# Designing a minibinder for an SRPBCC domain protein

The target, an SRPBCC domain-containing protein from Planococcus sp. ISL-109: MEVKNLKIGKTSEIILKRYRLTRILESWVEINTTVDKAWNALVDFESWTQWNSFIPVAKGELKVGNKMMIKVKSPGLKEMNFKPTVFEIEDGKKVVWGGGSLLIGYRGIHEFIIEYIDENLIRFKQIEKFEGPIVLFMNGMISKTAIGYVNMNEEFKKFLEKN

The starting minibinder, 87 residues long: MSIRKIIKRLKNLAAKLIKRIDASDDGDDDDDNKEMIRSILKGMYDQADKLEKRQKKKGKEDDEDEELLLIILYALIMLLKYFFKNQ

The site is largely hydrophobic. It combines a helical stretch of the target (P133, I134, L136, F137, M138, M141) with strand residues M80, F82 and Y106 and loop residues K78 and I104. The binder meets it with helices 2 and 3.

Every structure and outcome here is a computer prediction, and binding was never measured. All substitutions are in the binder, and each trial is compared with the baseline, the best design up to that point.

## Trial 1: D32→N, M44→R, A75→N

What happens when a loop aspartate and two nonpolar helix residues change together? The variant is inferior by the score, and the model cannot place it reliably. M44 and A75 both lie against target F137 in the baseline, so polar replacements may spoil that patch, though no substitution is tested alone.

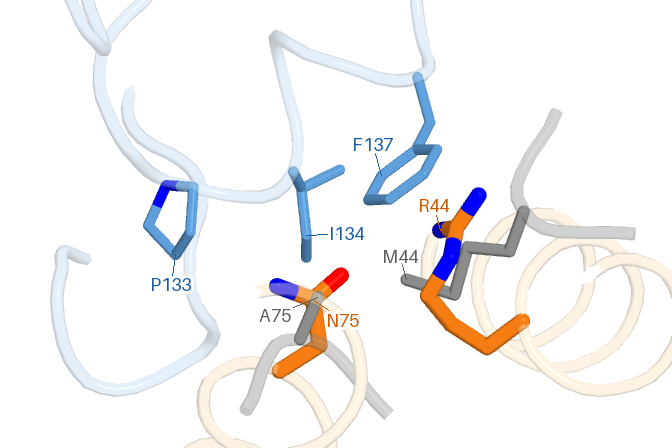
A75→N and M44→R near target P133, I134 and F137, with old side chains gray, new ones orange and target residues blue. Each close-up shows one of several predicted models, with close polar atoms joined by dashes; a bond that most other predictions lack is treated as absent in the text.

## Trial 2: S39→T, I40→M, I72→V

Do three conservative substitutions make a difference? Yes, the score rates this design inferior, and its docking is uncertain. In the baseline, I40 meets target I134 and M138, I72 meets F137, and S39 grazes F137 and M141. These contacts do not explain the setback.

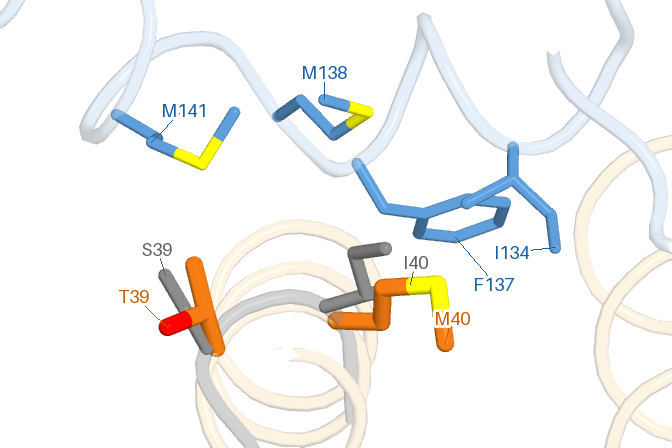
I40→M and S39→T near target I134, F137, M138 and M141.

## Trial 3: D32→S, Q47→F

How do a loop serine and an aromatic ring in helix 2 fare? They leave the score about level. S32 reaches target M80 and hydrogen-bonds to the backbone of N81, while F47 touches F137 as the glutamine did. Binder E35 gains a salt bridge to target K78, but binder M36 loses target F82. The starting design remains the baseline.

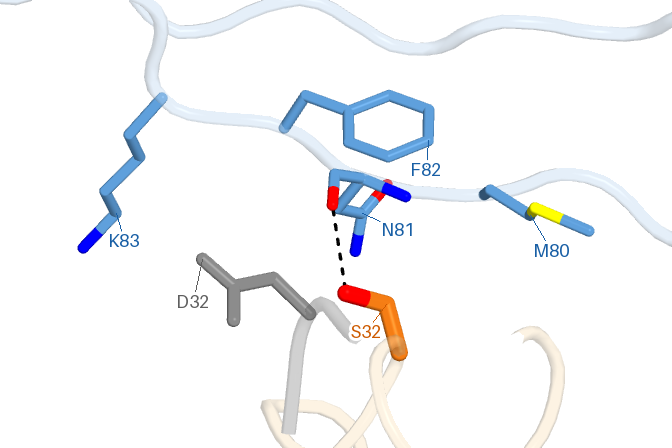
D32→S near target M80, N81, F82 and K83.

## Trial 4: D32→N, F83→Y

What if the loop asparagine is paired with a tyrosine in helix 3? This pair is superior by the score and enters the baseline. N32 rests against target N81, whereas the aspartate had no lasting partner. Neither ring at binder position 83 holds a consistent contact here. The loop contact may help, but the credit belongs to the pair.

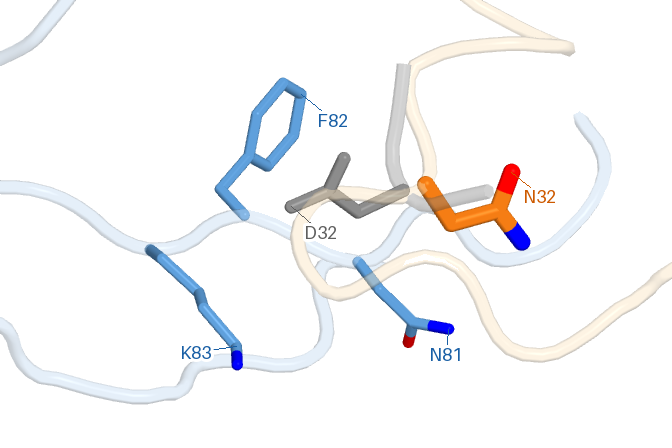
D32→N near target N81, F82 and K83.

## Trial 5: D30→T, N32→D, L79→Q

Where does moving a loop charge and adding a glutamine to helix 3 lead? To a far inferior score, with no dependable docking. The trial removes N32, which touched target N81, and makes binder L79 polar at the edge of target I134. Either could matter, as could T30.

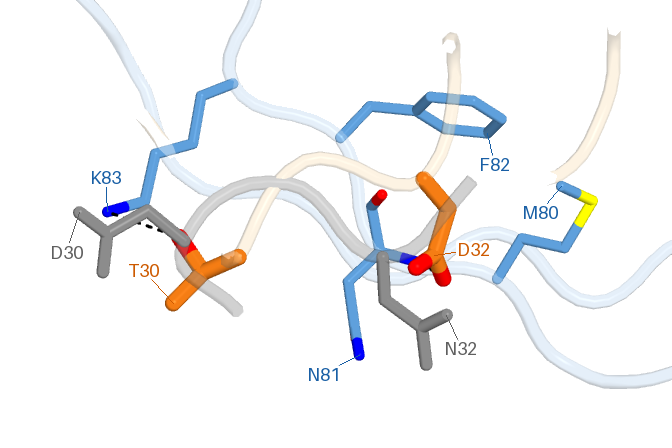
N32→D and D30→T near target M80, N81, F82 and K83.

## Trial 6: I72→E, Y82→D

What do two acids do in helix 3? By the score, they make an inferior design. Binder I72 and Y82 lay against target F137 and I104, respectively, and neither replacement keeps hold. The binder shifts, and its D28 forms a salt bridge with target K83. Carboxylates are costly to remove from water, which probably makes them poor partners for these nonpolar residues.

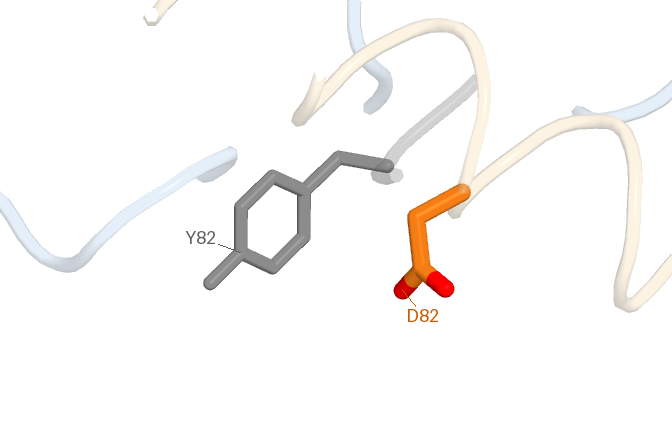
Y82→D, with the old binder laid onto the new pose and no target residue close enough to draw.

## Trial 7: M36→W, S39→N

How does helix 2 respond to a tryptophan and an asparagine? The result is superior by the score, and both are carried forward. M36 touched target F82, Y106 and M141; W36 keeps these and adds M80 and I134. N39 settles against target M141, and binder D31 forms a salt bridge with target K83, although N32 loses its contact. The broad indole ring plausibly fills this hydrophobic hollow better, but its effect is not isolated.

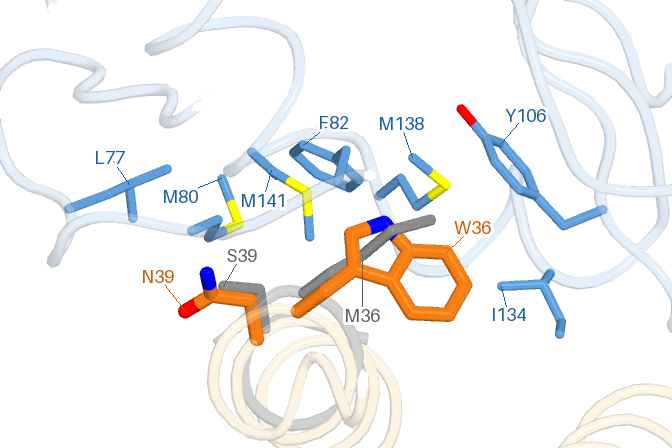
M36→W and S39→N near target M80, F82, Y106, I134 and M141.

## Trial 8: N33→Q, I40→L, M78→E

What comes of a longer amide, a leucine and a new acid? The score judges the combination far inferior. L40 keeps the isoleucine's contacts with target I134, M138 and M141, but Q33 lets go of target F82. Binder E78 loses the methionine's contact with target I104, and binder Y82 loses I104 too. Charge beside that isoleucine is a reasonable suspect.

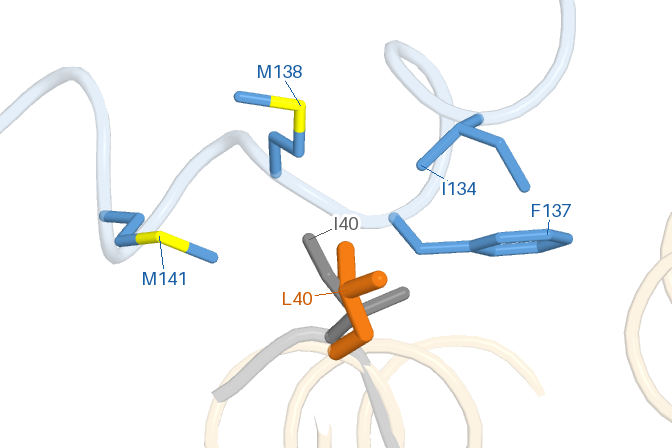
I40→L near target I134, F137, M138 and M141.

## Trial 9: A75→S

Does one added hydroxyl in helix 3 matter? It does: the serine variant is superior by the score and becomes the baseline. S75 sits against target F137 as alanine did, while binder I71 gains target P133 and binder N33 loses target F82. Serine may be small enough to fit while subtly reseating the helix, but the contacts give no firm reason.

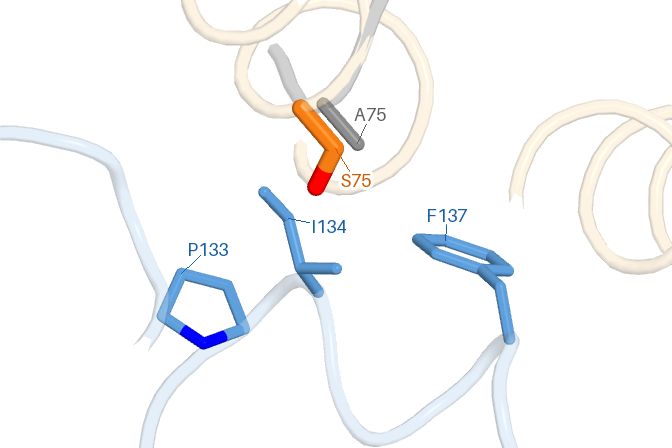
A75→S near target P133, I134 and F137.

## Trial 10: I40→V, M44→I, I72→A

What follows from trimming two isoleucines and introducing another? The design earns a superior score, and all three substitutions stay. V40 keeps target I134 but gives up M138, which binder W36 now reaches. I44 and A72 both retain target F137, and binder L68 joins them. Smaller side chains may let the helices sit closer around that ring.

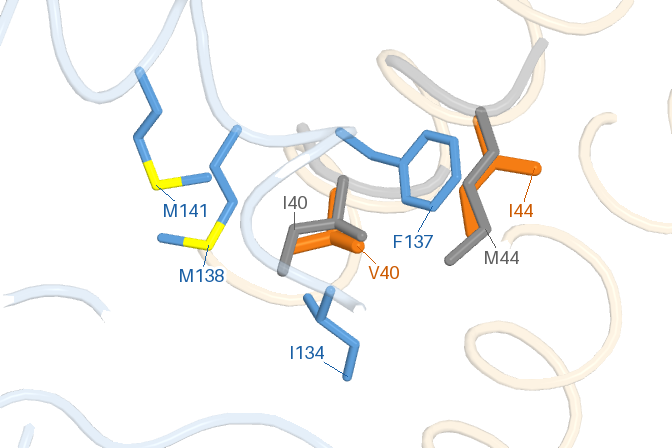
I40→V and M44→I near target I134, F137, M138 and M141.

## Trial 11: G43→Y, I44→V

How does helix 2 take a ring at one position and a shorter branch at the next? The outcome is far inferior by the score, with no credible placement. In the baseline, G43 skims target F137 and I44 leans on it. Tyrosine may not fit where glycine does, and valine may cover too little of the ring.

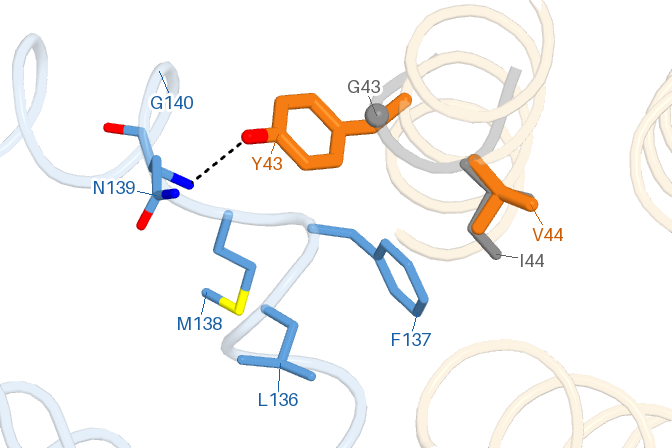
G43→Y and I44→V near target L136, F137 and M138.

## Trial 12: K5→R

Does exchanging one basic residue for another in helix 1 register? The score is essentially unchanged, and the baseline stands. Neither side chain engages the target and the charge is preserved, so little effect is expected.

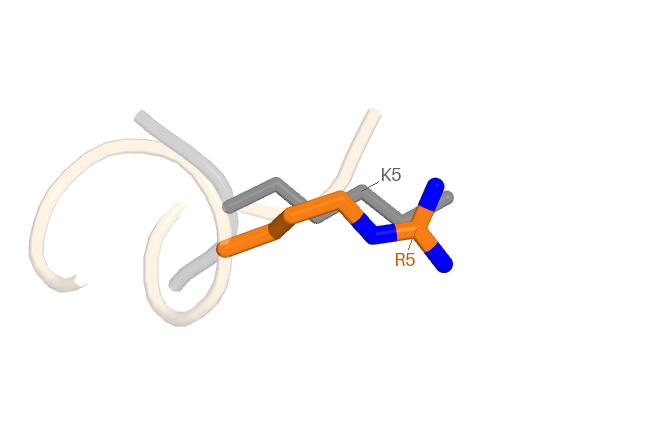
K5→R, with no target residue close enough to draw.

## Trial 13: N33→L, I71→N

What if the loop gains a hydrophobic residue and helix 3 gains an amide? The variant proves far inferior by the score and cannot be docked with confidence. N33 only brushed target N81 and F82, but binder I71 spanned target P133, L136 and F137. Losing that nonpolar cover is the likelier cause.

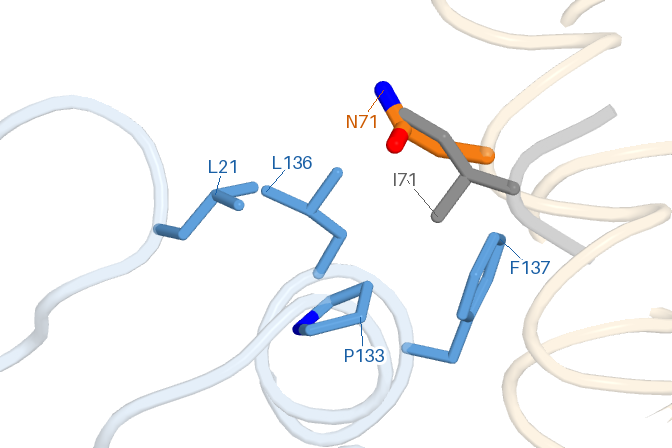
I71→N near target L21, P133, L136 and F137.

## Trial 14: S75→E

Is glutamate a match for serine here? By the score it is inferior. S75 touched target I134 and F137, whereas E75 touches P133 and I134. Binder I71 and Y74 lose target P133, and binder D31 loses its salt bridge, despite new nonpolar contacts elsewhere. A long, charged side chain seems to disturb a spot that accommodates alanine or serine.

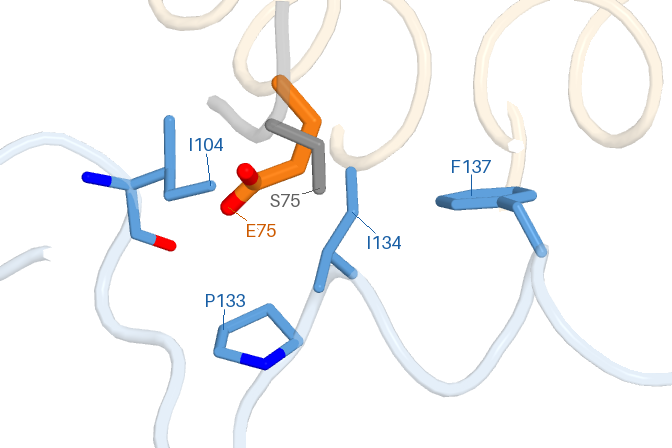
S75→E near target I104, P133, I134 and F137.

## Trial 15: L68→Q

What does an amide of similar size do in place of this leucine? It yields a far inferior score. L68 lay against target F137, and Q68 finds no stable partner. S75 gains a hydrogen bond to the target's P133 backbone, but binder I71 loses P133 and binder Y83 loses both its packing and its backbone hydrogen bond with target I104. The leucine apparently helps seat the whole helix.

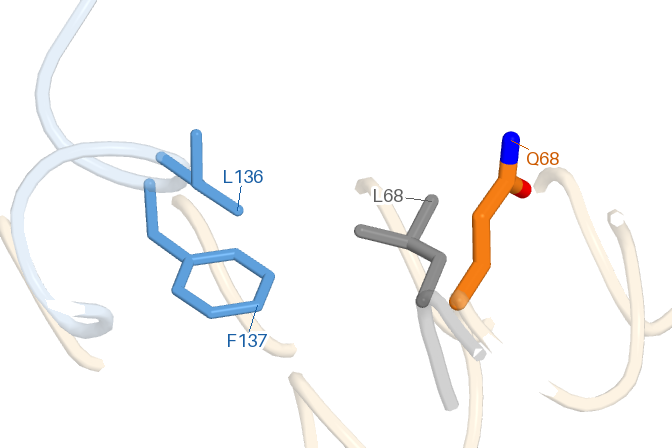
L68→Q near target L136 and F137.

## Trial 16: A72→R

How does arginine compare with alanine in helix 3? The score ranks it far inferior, and the binder's position becomes unreliable. A72 sits directly against target F137, where a long, charged side chain probably lacks room. This agrees with glutamate losing the same contact in trial 6.

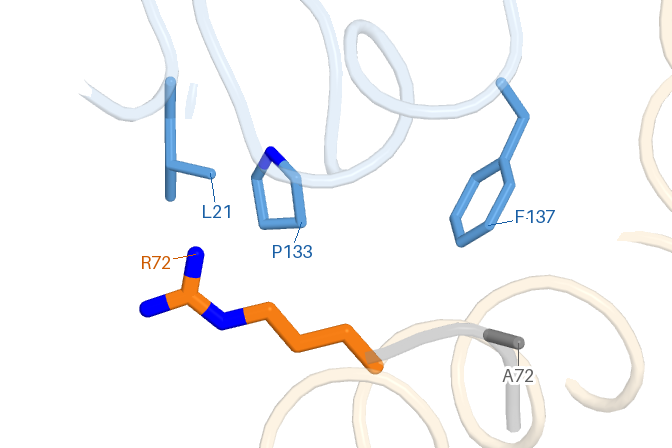
A72→R near target L21, P133 and F137, with the variant laid onto the earlier design's pose.

## Trial 17: D30→Q

Does neutralizing this loop aspartate change anything? The two designs are about equal by the score, so D30 stays. It only grazed target K71, N81 and K83, and Q30 only grazes N81, suggesting that the position contributes little.

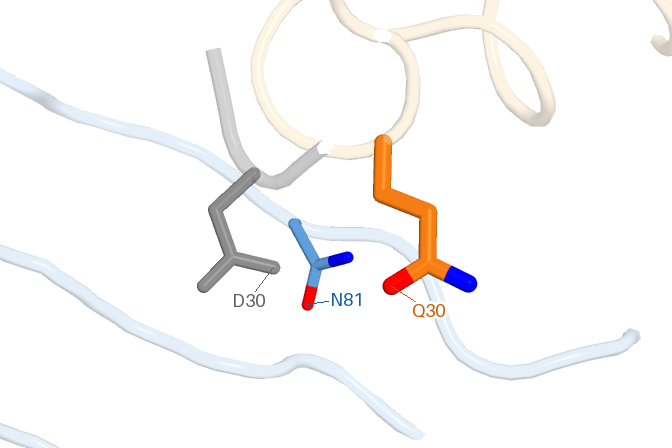
D30→Q near target N81, with the old binder laid onto the new pose.

## Trial 18: N39→P, V40→F, Y82→M

What happens when proline, phenylalanine and methionine arrive together? The design is far inferior by the score, and no trustworthy complex emerges. In the baseline, binder N39, V40 and Y82 touch target M141, I134 and I104, respectively. Proline can distort a helix, and phenylalanine may crowd neighboring W36, but the causes cannot be separated.

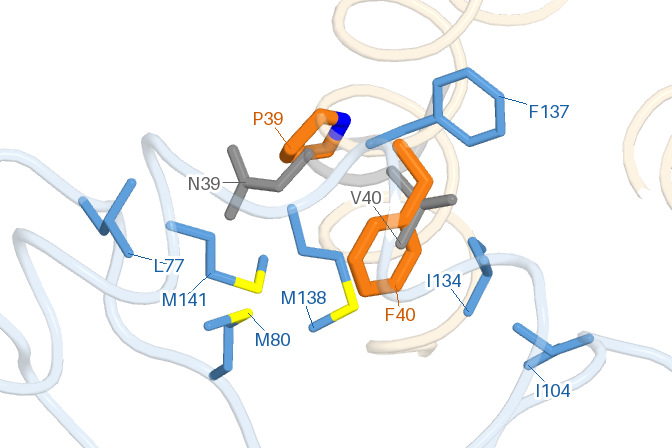
V40→F and N39→P near target I134, F137, M138 and M141.

## The resulting design

The best design overall comes from trial 10: MSIRKIIKRLKNLAAKLIKRIDASDDGDDDDNNKEWIRNVLKGIYDQADKLEKRQKKKGKEDDEDEELLLIALYSLIMLLKYYFKNQ

It carries D32→N, M36→W, S39→N, I40→V, M44→I, I72→A, A75→S and F83→Y. By the score it is far superior to the start, and its interface is predicted with confidence.

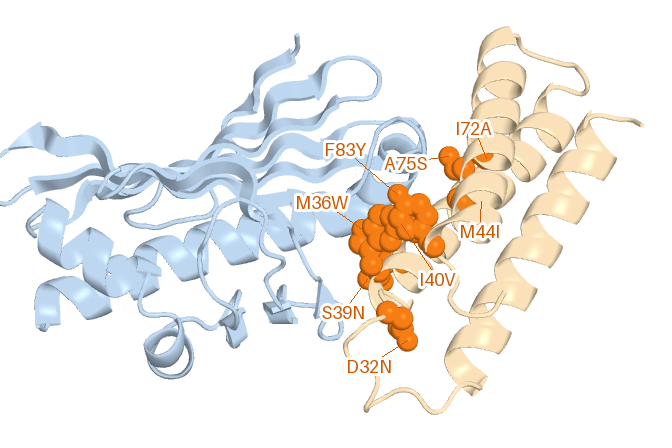
The final complex, with the target pale blue, the binder pale orange and side chains that differ from the start as orange spheres.

## What this target wants

The predictions favor close, mostly nonpolar packing around target F137. Binder I44, L68 and I71 supply aliphatic side chains, with Q47 alongside, while positions 72 and 75 do best with small residues, alanine and serine.

In helix 2, the favored design has a large aromatic, W36, spanning target M80, F82, Y106, I134, M138 and M141, with compact N39 and V40 nearby. In helix 3, binder M78, Y82 and Y83 cover target I104, and Y83 hydrogen-bonds to the backbone of target I104 and Y106. Charge finds a place at the rim, where binder D31 pairs with target K83.

The clearest things to avoid, each tested alone, are glutamine at binder position 68, arginine at 72 and glutamate at 75. Combined trials also caution, less firmly, against polar residues at 71, acids facing target I104, aromatic bulk at 40 or 43, and proline within helix 2.